Fitting a minibinder to a greasy patch ringed with positive charge

The site on UPF0102 protein A2Y82_05275, from the Parcubacteria group, poses a mixed chemical problem. Its helices and strands expose nonpolar side chains among lysines and arginines, so a partner must cover greasy surface while accommodating charges and backbone groups that would otherwise bond with water. All structures and binding effects here are computed, and none is measured.

Target sequence: MVLSNYKKQVGSFGQNLAGQFLQKRNYKIIRENFAVKEGEIDIICEKDDQLIFVEVKTRLSENFGLPEEAVNDAKKEKIYIAALKYLEQEQINHDNFRFDCLAVLIDKVQKKATIRHYKNIINDYI

Starting binder, 64 residues: MSEEKMFELLAVIFGDDLSKEELKELAKKFMKELLEPPDGKKFPITVKLKNGSEVTFEFEDVEQ

Computed backbone of the complex, before any changes:
Amino acid sequence: MVLSNYKKQVGSFGQNLAGQFLQKRNYKIIRENFAVKEGEIDIICEKDDQLIFVEVKTRLSENFGLPEEAVNDAKKEKIYIAALKYLEQEQINHDNFRFDCLAVLIDKVQKKATIRHYKNIINDYI
Amino acid sequence: MSEEKMFELLAVIFGDDLSKEELKELAKKFMKELLEPPDGKKFPITVKLKNGSEVTFEFEDVEQ
Repeated sequence: MVLSNYKKQVGSFGQNLAGQFLQKRNYKIIRENFAVKEGEIDIICEKDDQLIFVEVKTRLSENFGLPEEAVNDAKKEKIYIAALKYLEQEQINHDNFRFDCLAVLIDKVQKKATIRHYKNIINDYI
Repeated sequence: MSEEKMFELLAVIFGDDLSKEELKELAKKFMKELLEPPDGKKFPITVKLKNGSEVTFEFEDVEQ
């Protein structure tokens, strides 16, 4: 229970930080935590008339071995299916969208948080 | 996002190394620094606390 709440709070911090950094870069946040049976999307936003589906990953320094993160293929498929459900639900009939990942890297020892923005993470695997 | 909610989240992350007074100061400055107009420039943002402690926030675009 306590460890589970800790992980949820860390994830909530990461997503809050990611959303604020996106807004500062002129992304318009449309939806957060969109979920369907098949998958979920952490942030849905828009910039320059392009719809962007965002996965947020948060890591603490105490989790050694934090390489630059790539979203695995199984997760990419779930995100893609969720995005198609979102497009259907909102009756969006165009293909001007992309998938991004925001990795939030927290170093508690150095008192530092870094957000790395990986654009177009699914185009490499379709 | 309220200052109080940010304090709670920052306490989870930095509570072992910062006092409650420092966490309150960090939450206030963090909210102020992140609400500045977007300019698209790479930073770090370093929040300096009264006792000399610093907390740094970075944003980096990684092309693929």

Each variant is made from the template, the best design so far, and compared with it. Substitutions are always in the binder.

Q: In the binder's second helix, Phe30 rests on target Leu17, and Leu34 on target Gln20, Phe21 and Lys24. What do Phe30His and Leu34Ile do together?

A: Predicted binding is weaker, and no reliable complex emerges. Histidine is more polar and isoleucine branches closer to the backbone; either could spoil the nonpolar fit.

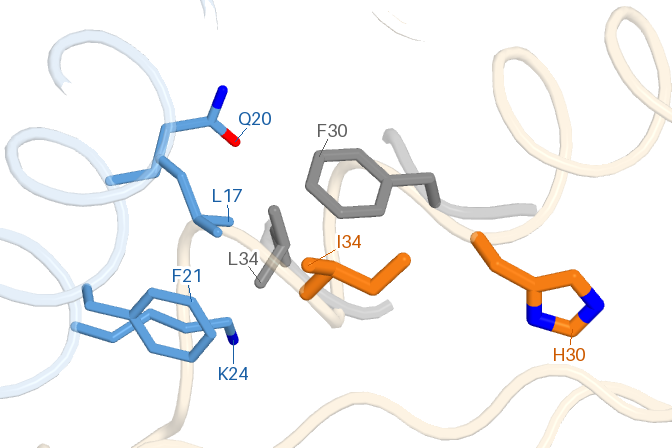
Phe30His and Leu34Ile, overlaid on the earlier pose near target Leu17, Gln20, Phe21 and Lys24, with old side chains gray, new ones orange and target residues blue. Throughout, dashed lines are the polar contacts of just the one model drawn; the description keeps to bonds found in a majority of the models.

Q: The binder's terminal Met1 touches target Asn16, while Ile13, in its first helix, meets target Val10, Phe13 and Ile106. How does Met1Ser with Ile13Leu fare?

A: The calculation disfavors the pair and cannot place the binder with confidence. Lost methionine surface or leucine's different shape could be responsible.

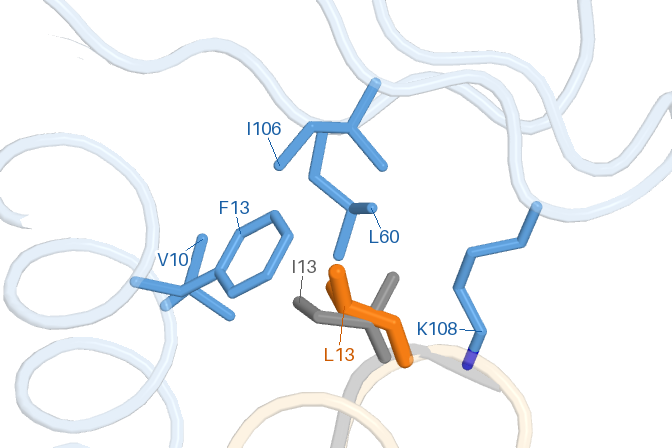
Ile13Leu near target Val10, Phe13 and Ile106.

Q: Phe59, in the binder's second strand, lies against target Phe21, Arg25, Ile115 and His117. What follows from Phe59Asn?

A: Predicted binding is essentially unchanged, and the template stays. Asparagine keeps only target Phe21, but binder Leu34 now reaches target Ile115 and binder Phe30 reaches target Phe13, perhaps compensating.

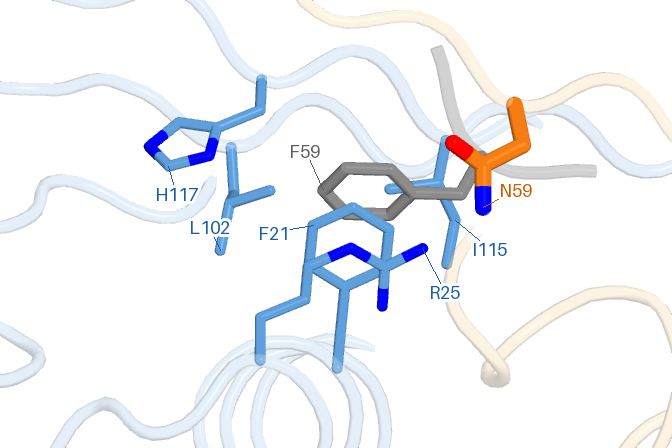
Phe59Asn near target Phe21, Arg25, Ile115 and His117.

Q: What about Ile13Val, which trims the side chain touching target Val10, Phe13 and Ile106?

A: The calculation finds little difference, so isoleucine stays. Valine gives up target Val10 but holds Phe13 and Ile106, apparently enough here.

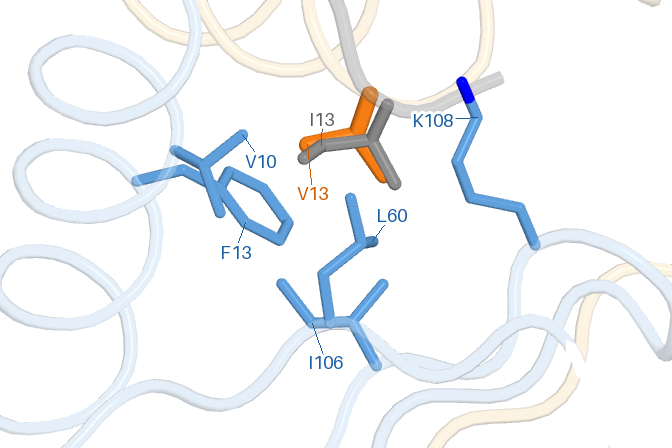
Ile13Val near target Val10, Phe13 and Ile106.

Q: In a binder loop, Pro37 grazes target Lys24 and Gly40 has no lasting partner. What comes of Pro37Ala with Gly40Asp?

A: The result is a predicted gain, and this variant becomes the template. Both new residues make backbone hydrogen bonds with target Lys24, and Asp40 also bonds to target Asn26. Removing proline may let the loop settle, and an acid suits these basic surroundings, but neither substitution can be credited alone.

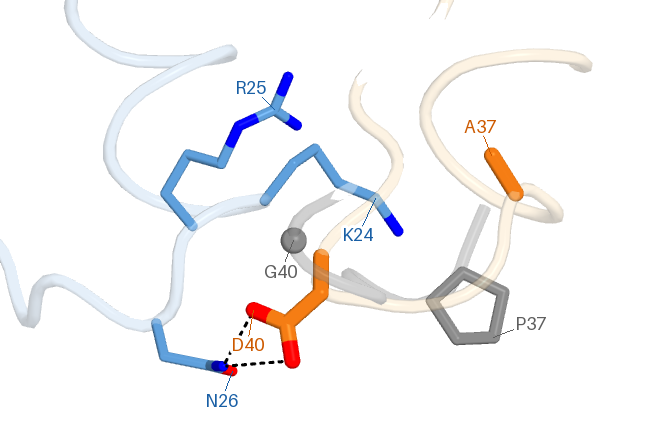
Pro37Ala and Gly40Asp near target Lys24, Arg25 and Asn26.

Q: Val12, in the binder's first helix, leans on target Tyr6 and Gln9. How does Val12Lys compare?

A: Predicted binding is reduced, with no dependable docked structure. A long, positive side chain probably replaces a compact nonpolar contact poorly on an already basic target.

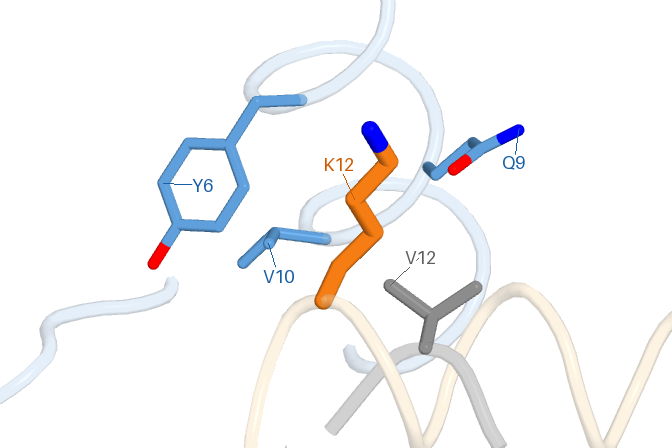
Val12Lys near target Tyr6, Gln9 and Val10.

Q: The binder's loop residue Leu18 only brushes target Lys111. What is the effect of Leu18Lys?

A: A large predicted loss follows, and the binder's placement becomes uncertain. So light a contact hardly explains this; repulsion between the lysines or disruption of the binder's own fold may contribute.

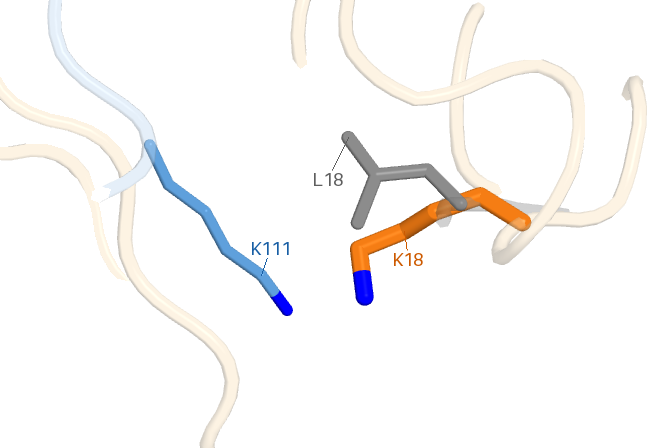
Leu18Lys near target Lys111.

Q: Phe14, in the binder's first helix, also lies against target Lys111. What happens with Phe14Met?

A: Predicted binding is much weaker, without a trustworthy pose. A flat ring may support the lysine's hydrocarbon stem, or the binder's core, better than flexible methionine does.

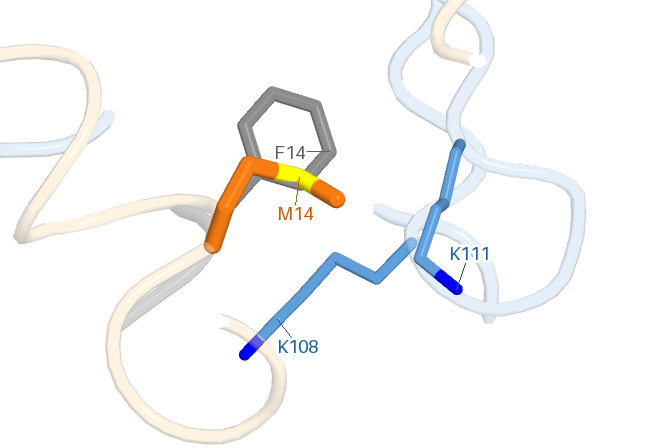
Phe14Met near target Lys108 and Lys111.

Q: The binder's helical Leu9 covers target Ser12, Phe13 and Asn16, and its loop Asp39 forms a salt bridge with target Lys24. How do Leu9Val and Asp39Ala fare together?

A: Predicted binding is reduced. Valine reaches only target Phe13, and alanine, unable to form the salt bridge, merely skims Lys24. Either loss could matter.

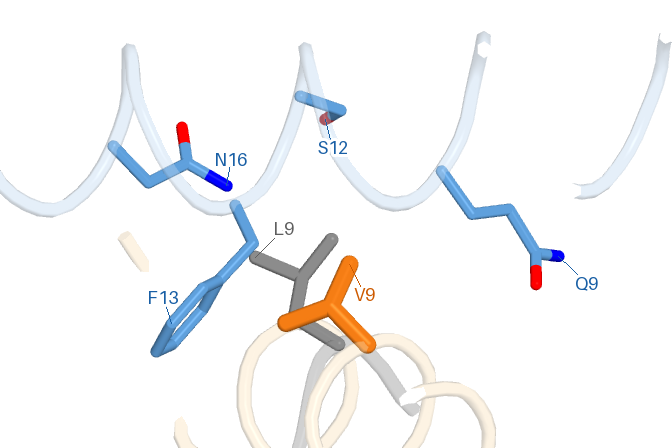
Leu9Val near target Ser12, Phe13 and Asn16.

Q: What does Leu9Arg do at that same contact with target Ser12, Phe13 and Asn16?

A: It is strongly disfavored by the calculation, which yields no convincing complex. Arginine has length, but its charged tip probably suits this snug site poorly.

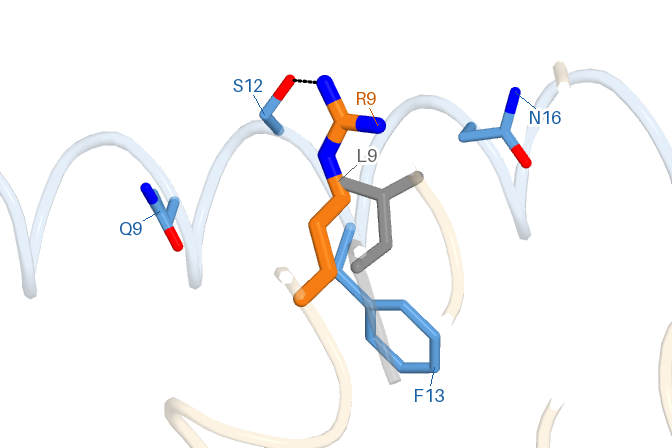
Leu9Arg near target Ser12, Phe13 and Asn16.

Q: Ile13 still sits among target Val10, Phe13 and Ile106. What is the result of Ile13Asn?

A: Predicted binding is weaker. Asparagine keeps target Phe13 and Ile106, much as valine does, so the likely cost is a polar amide in nonpolar surroundings. The distant binder Gln64 also lets go of target Lys119.

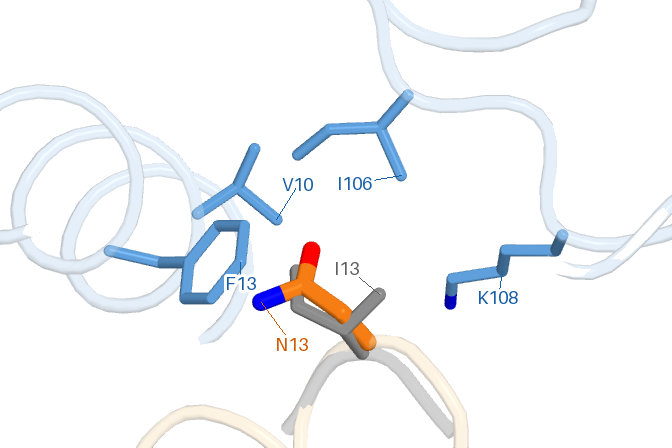
Ile13Asn near target Val10, Phe13 and Ile106.

Q: Asp61, in the binder's second strand, makes only glancing contact with target His117. What does Asp61Glu change?

A: Predicted binding is improved, and the substitution joins the template. Glutamate forms salt bridges with target Arg25 and Lys119. The charge is the same, so the extra methylene probably supplies the necessary reach.

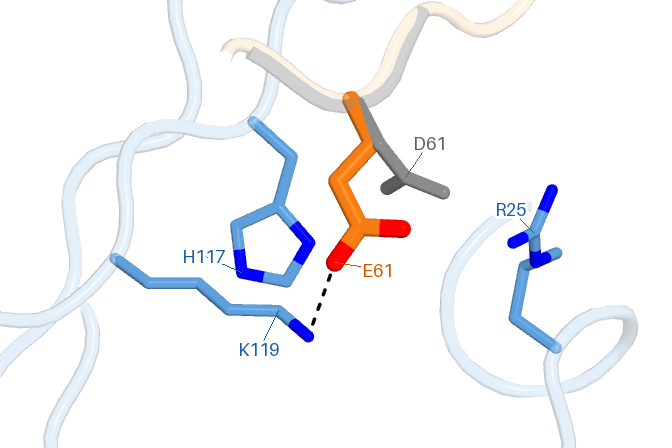
Asp61Glu near target Arg25, His117 and Lys119.

Q: Glu58, in the same strand, makes a salt bridge with target Lys112, a hydrogen bond to target Thr114 and backbone bonds to target Ala113 and Ile115. How does Glu58Phe fare?

A: There is a large predicted loss, and no reliable binding arrangement. Phenylalanine cannot make those side-chain bonds, and its bulk may disturb the strand pairing.

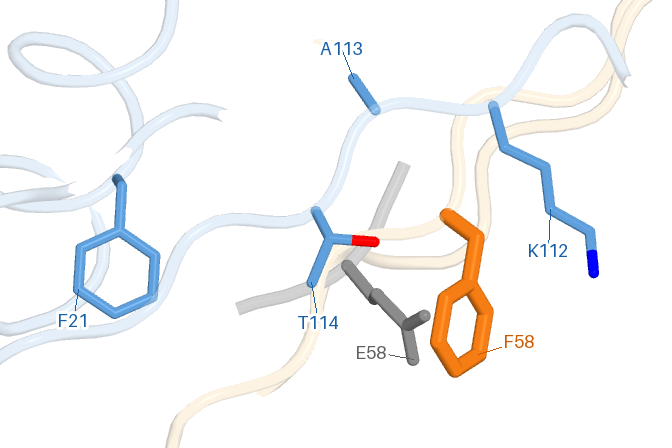
Glu58Phe near target Lys112, Ala113 and Thr114.

Q: The neighboring binder residue, Phe57, nestles against target Leu17, Phe21 and Ala113. What follows from Phe57Val?

A: Predicted binding is far weaker, and the model finds no secure placement. Valine suits strands but is probably too small to span the gap between the target's helix and strand.

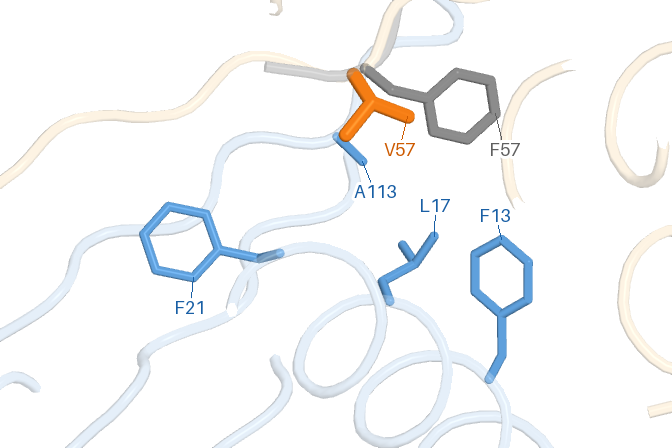
Phe57Val near target Leu17, Phe21 and Ala113.

Q: The template now carries Ala37, Asp40 and Glu61, with Ile13 still touching target Val10, Phe13 and Ile106. What does Ile13Val do in this setting?

A: Predicted binding is much stronger, and valine enters the template. It again holds target Phe13 and Ile106, while binder Val12 picks up target Val10 and binder Met1 reaches target Gln20; some other contacts lapse. The helix may seat differently, but the contacts do not clearly explain why the same substitution makes so little difference earlier.

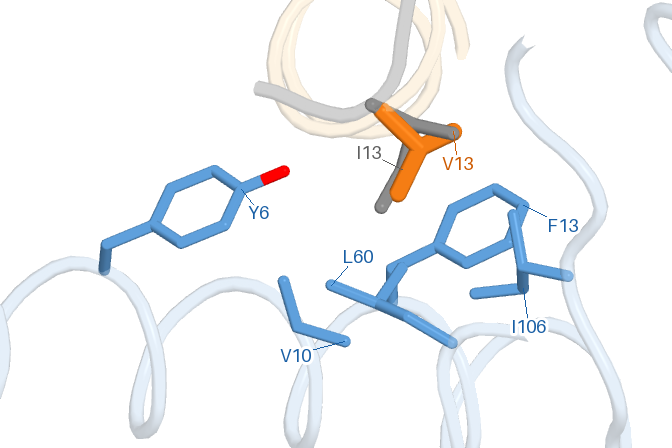
Ile13Val near target Tyr6, Val10, Phe13 and Ile106.

Q: Glu36, ending the binder's second helix, grazes target Lys24, and Lys41, in the following loop, grazes target Arg25. What do Glu36Asp and Lys41Gln do together?

A: The calculation strongly disfavors them. Asp36 remains marginal and Gln41 has no steady partner. Binder Leu34 and Leu35 lose their packing and hydrogen bond, respectively, with target Lys24, suggesting a local shift that cannot be assigned to either substitution.

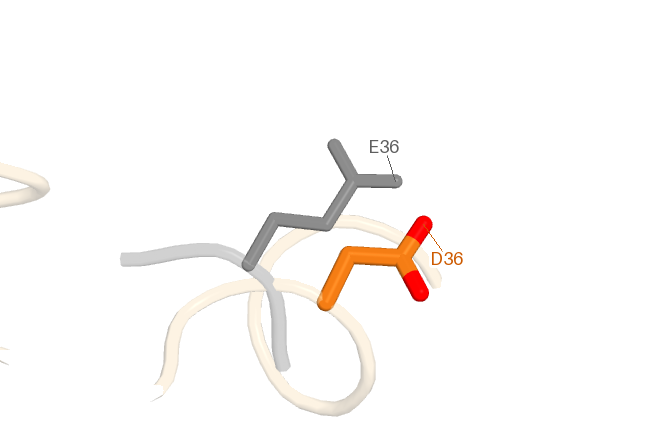
Glu36Asp, with no target residue close enough to be drawn.

Q: Leu9 now touches target Phe13 and Asn16. How does Leu9Val fare on its own?

A: It brings a large predicted loss. Valine keeps target Phe13 but loses Asn16, and contacts around target Lys24 also shift. With the arginine result, this suggests that the position needs both reach and nonpolar character.

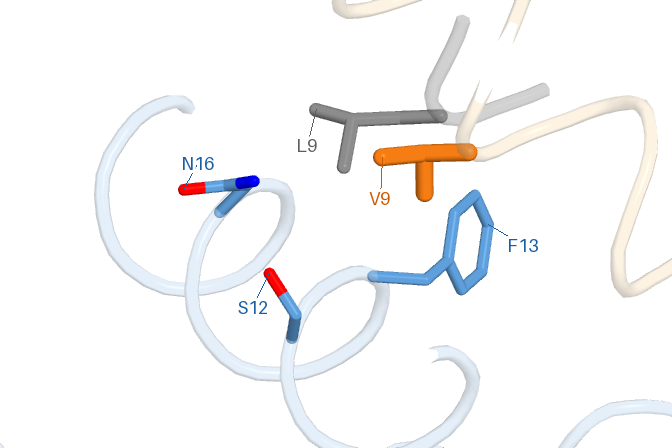
Leu9Val near target Ser12, Phe13 and Asn16.

The best design overall carries Ile13Val, Pro37Ala, Gly40Asp and Asp61Glu. Its predicted binding is much stronger than the starting binder's, and its interface is modelled with confidence.

Final sequence: MSEEKMFELLAVVFGDDLSKEELKELAKKFMKELLEAPDDKKFPITVKLKNGSEVTFEFEEVEQ

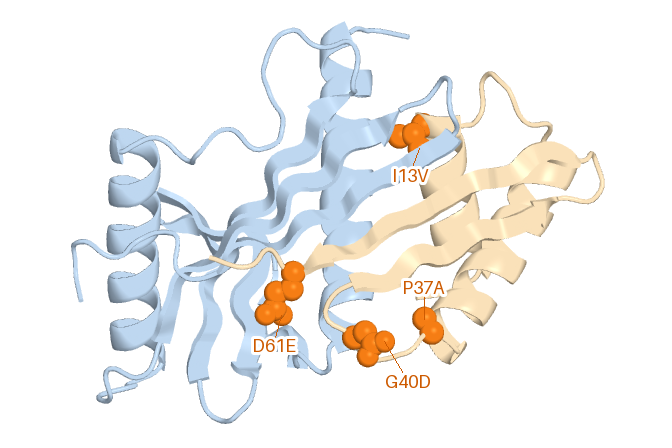
The final complex, with the target pale blue, the binder pale orange and side chains that differ from the start as orange spheres.

The predictions favor a binder that pairs its strand with the target backbone from Lys111 to His117 and covers the adjoining nonpolar surface. That means a large ring at binder position 57 over target Leu17 and Ala113, leucine at 9 and a compact, branched hydrophobe at 13 against target Phe13, and valine at 12 by target Tyr6. Binder Phe14 and Leu18 are best kept beside target Lys111, as is the Phe30 and Leu34 pair along the target helix. Position 59 appears more tolerant.

Around the rim, the predictions favor acids that reach their partners: binder Glu58 for target Lys112, Glu61 for target Arg25 and Lys119, and the Ala37 and Asp40 loop beside target Lys24 to Asn26. They disfavor positive charge at binder positions 9, 12 and 18, a polar amide at 13, shrinking 9 or 57, a ring at 58, and changing Glu36 and Lys41 together to aspartate and glutamine.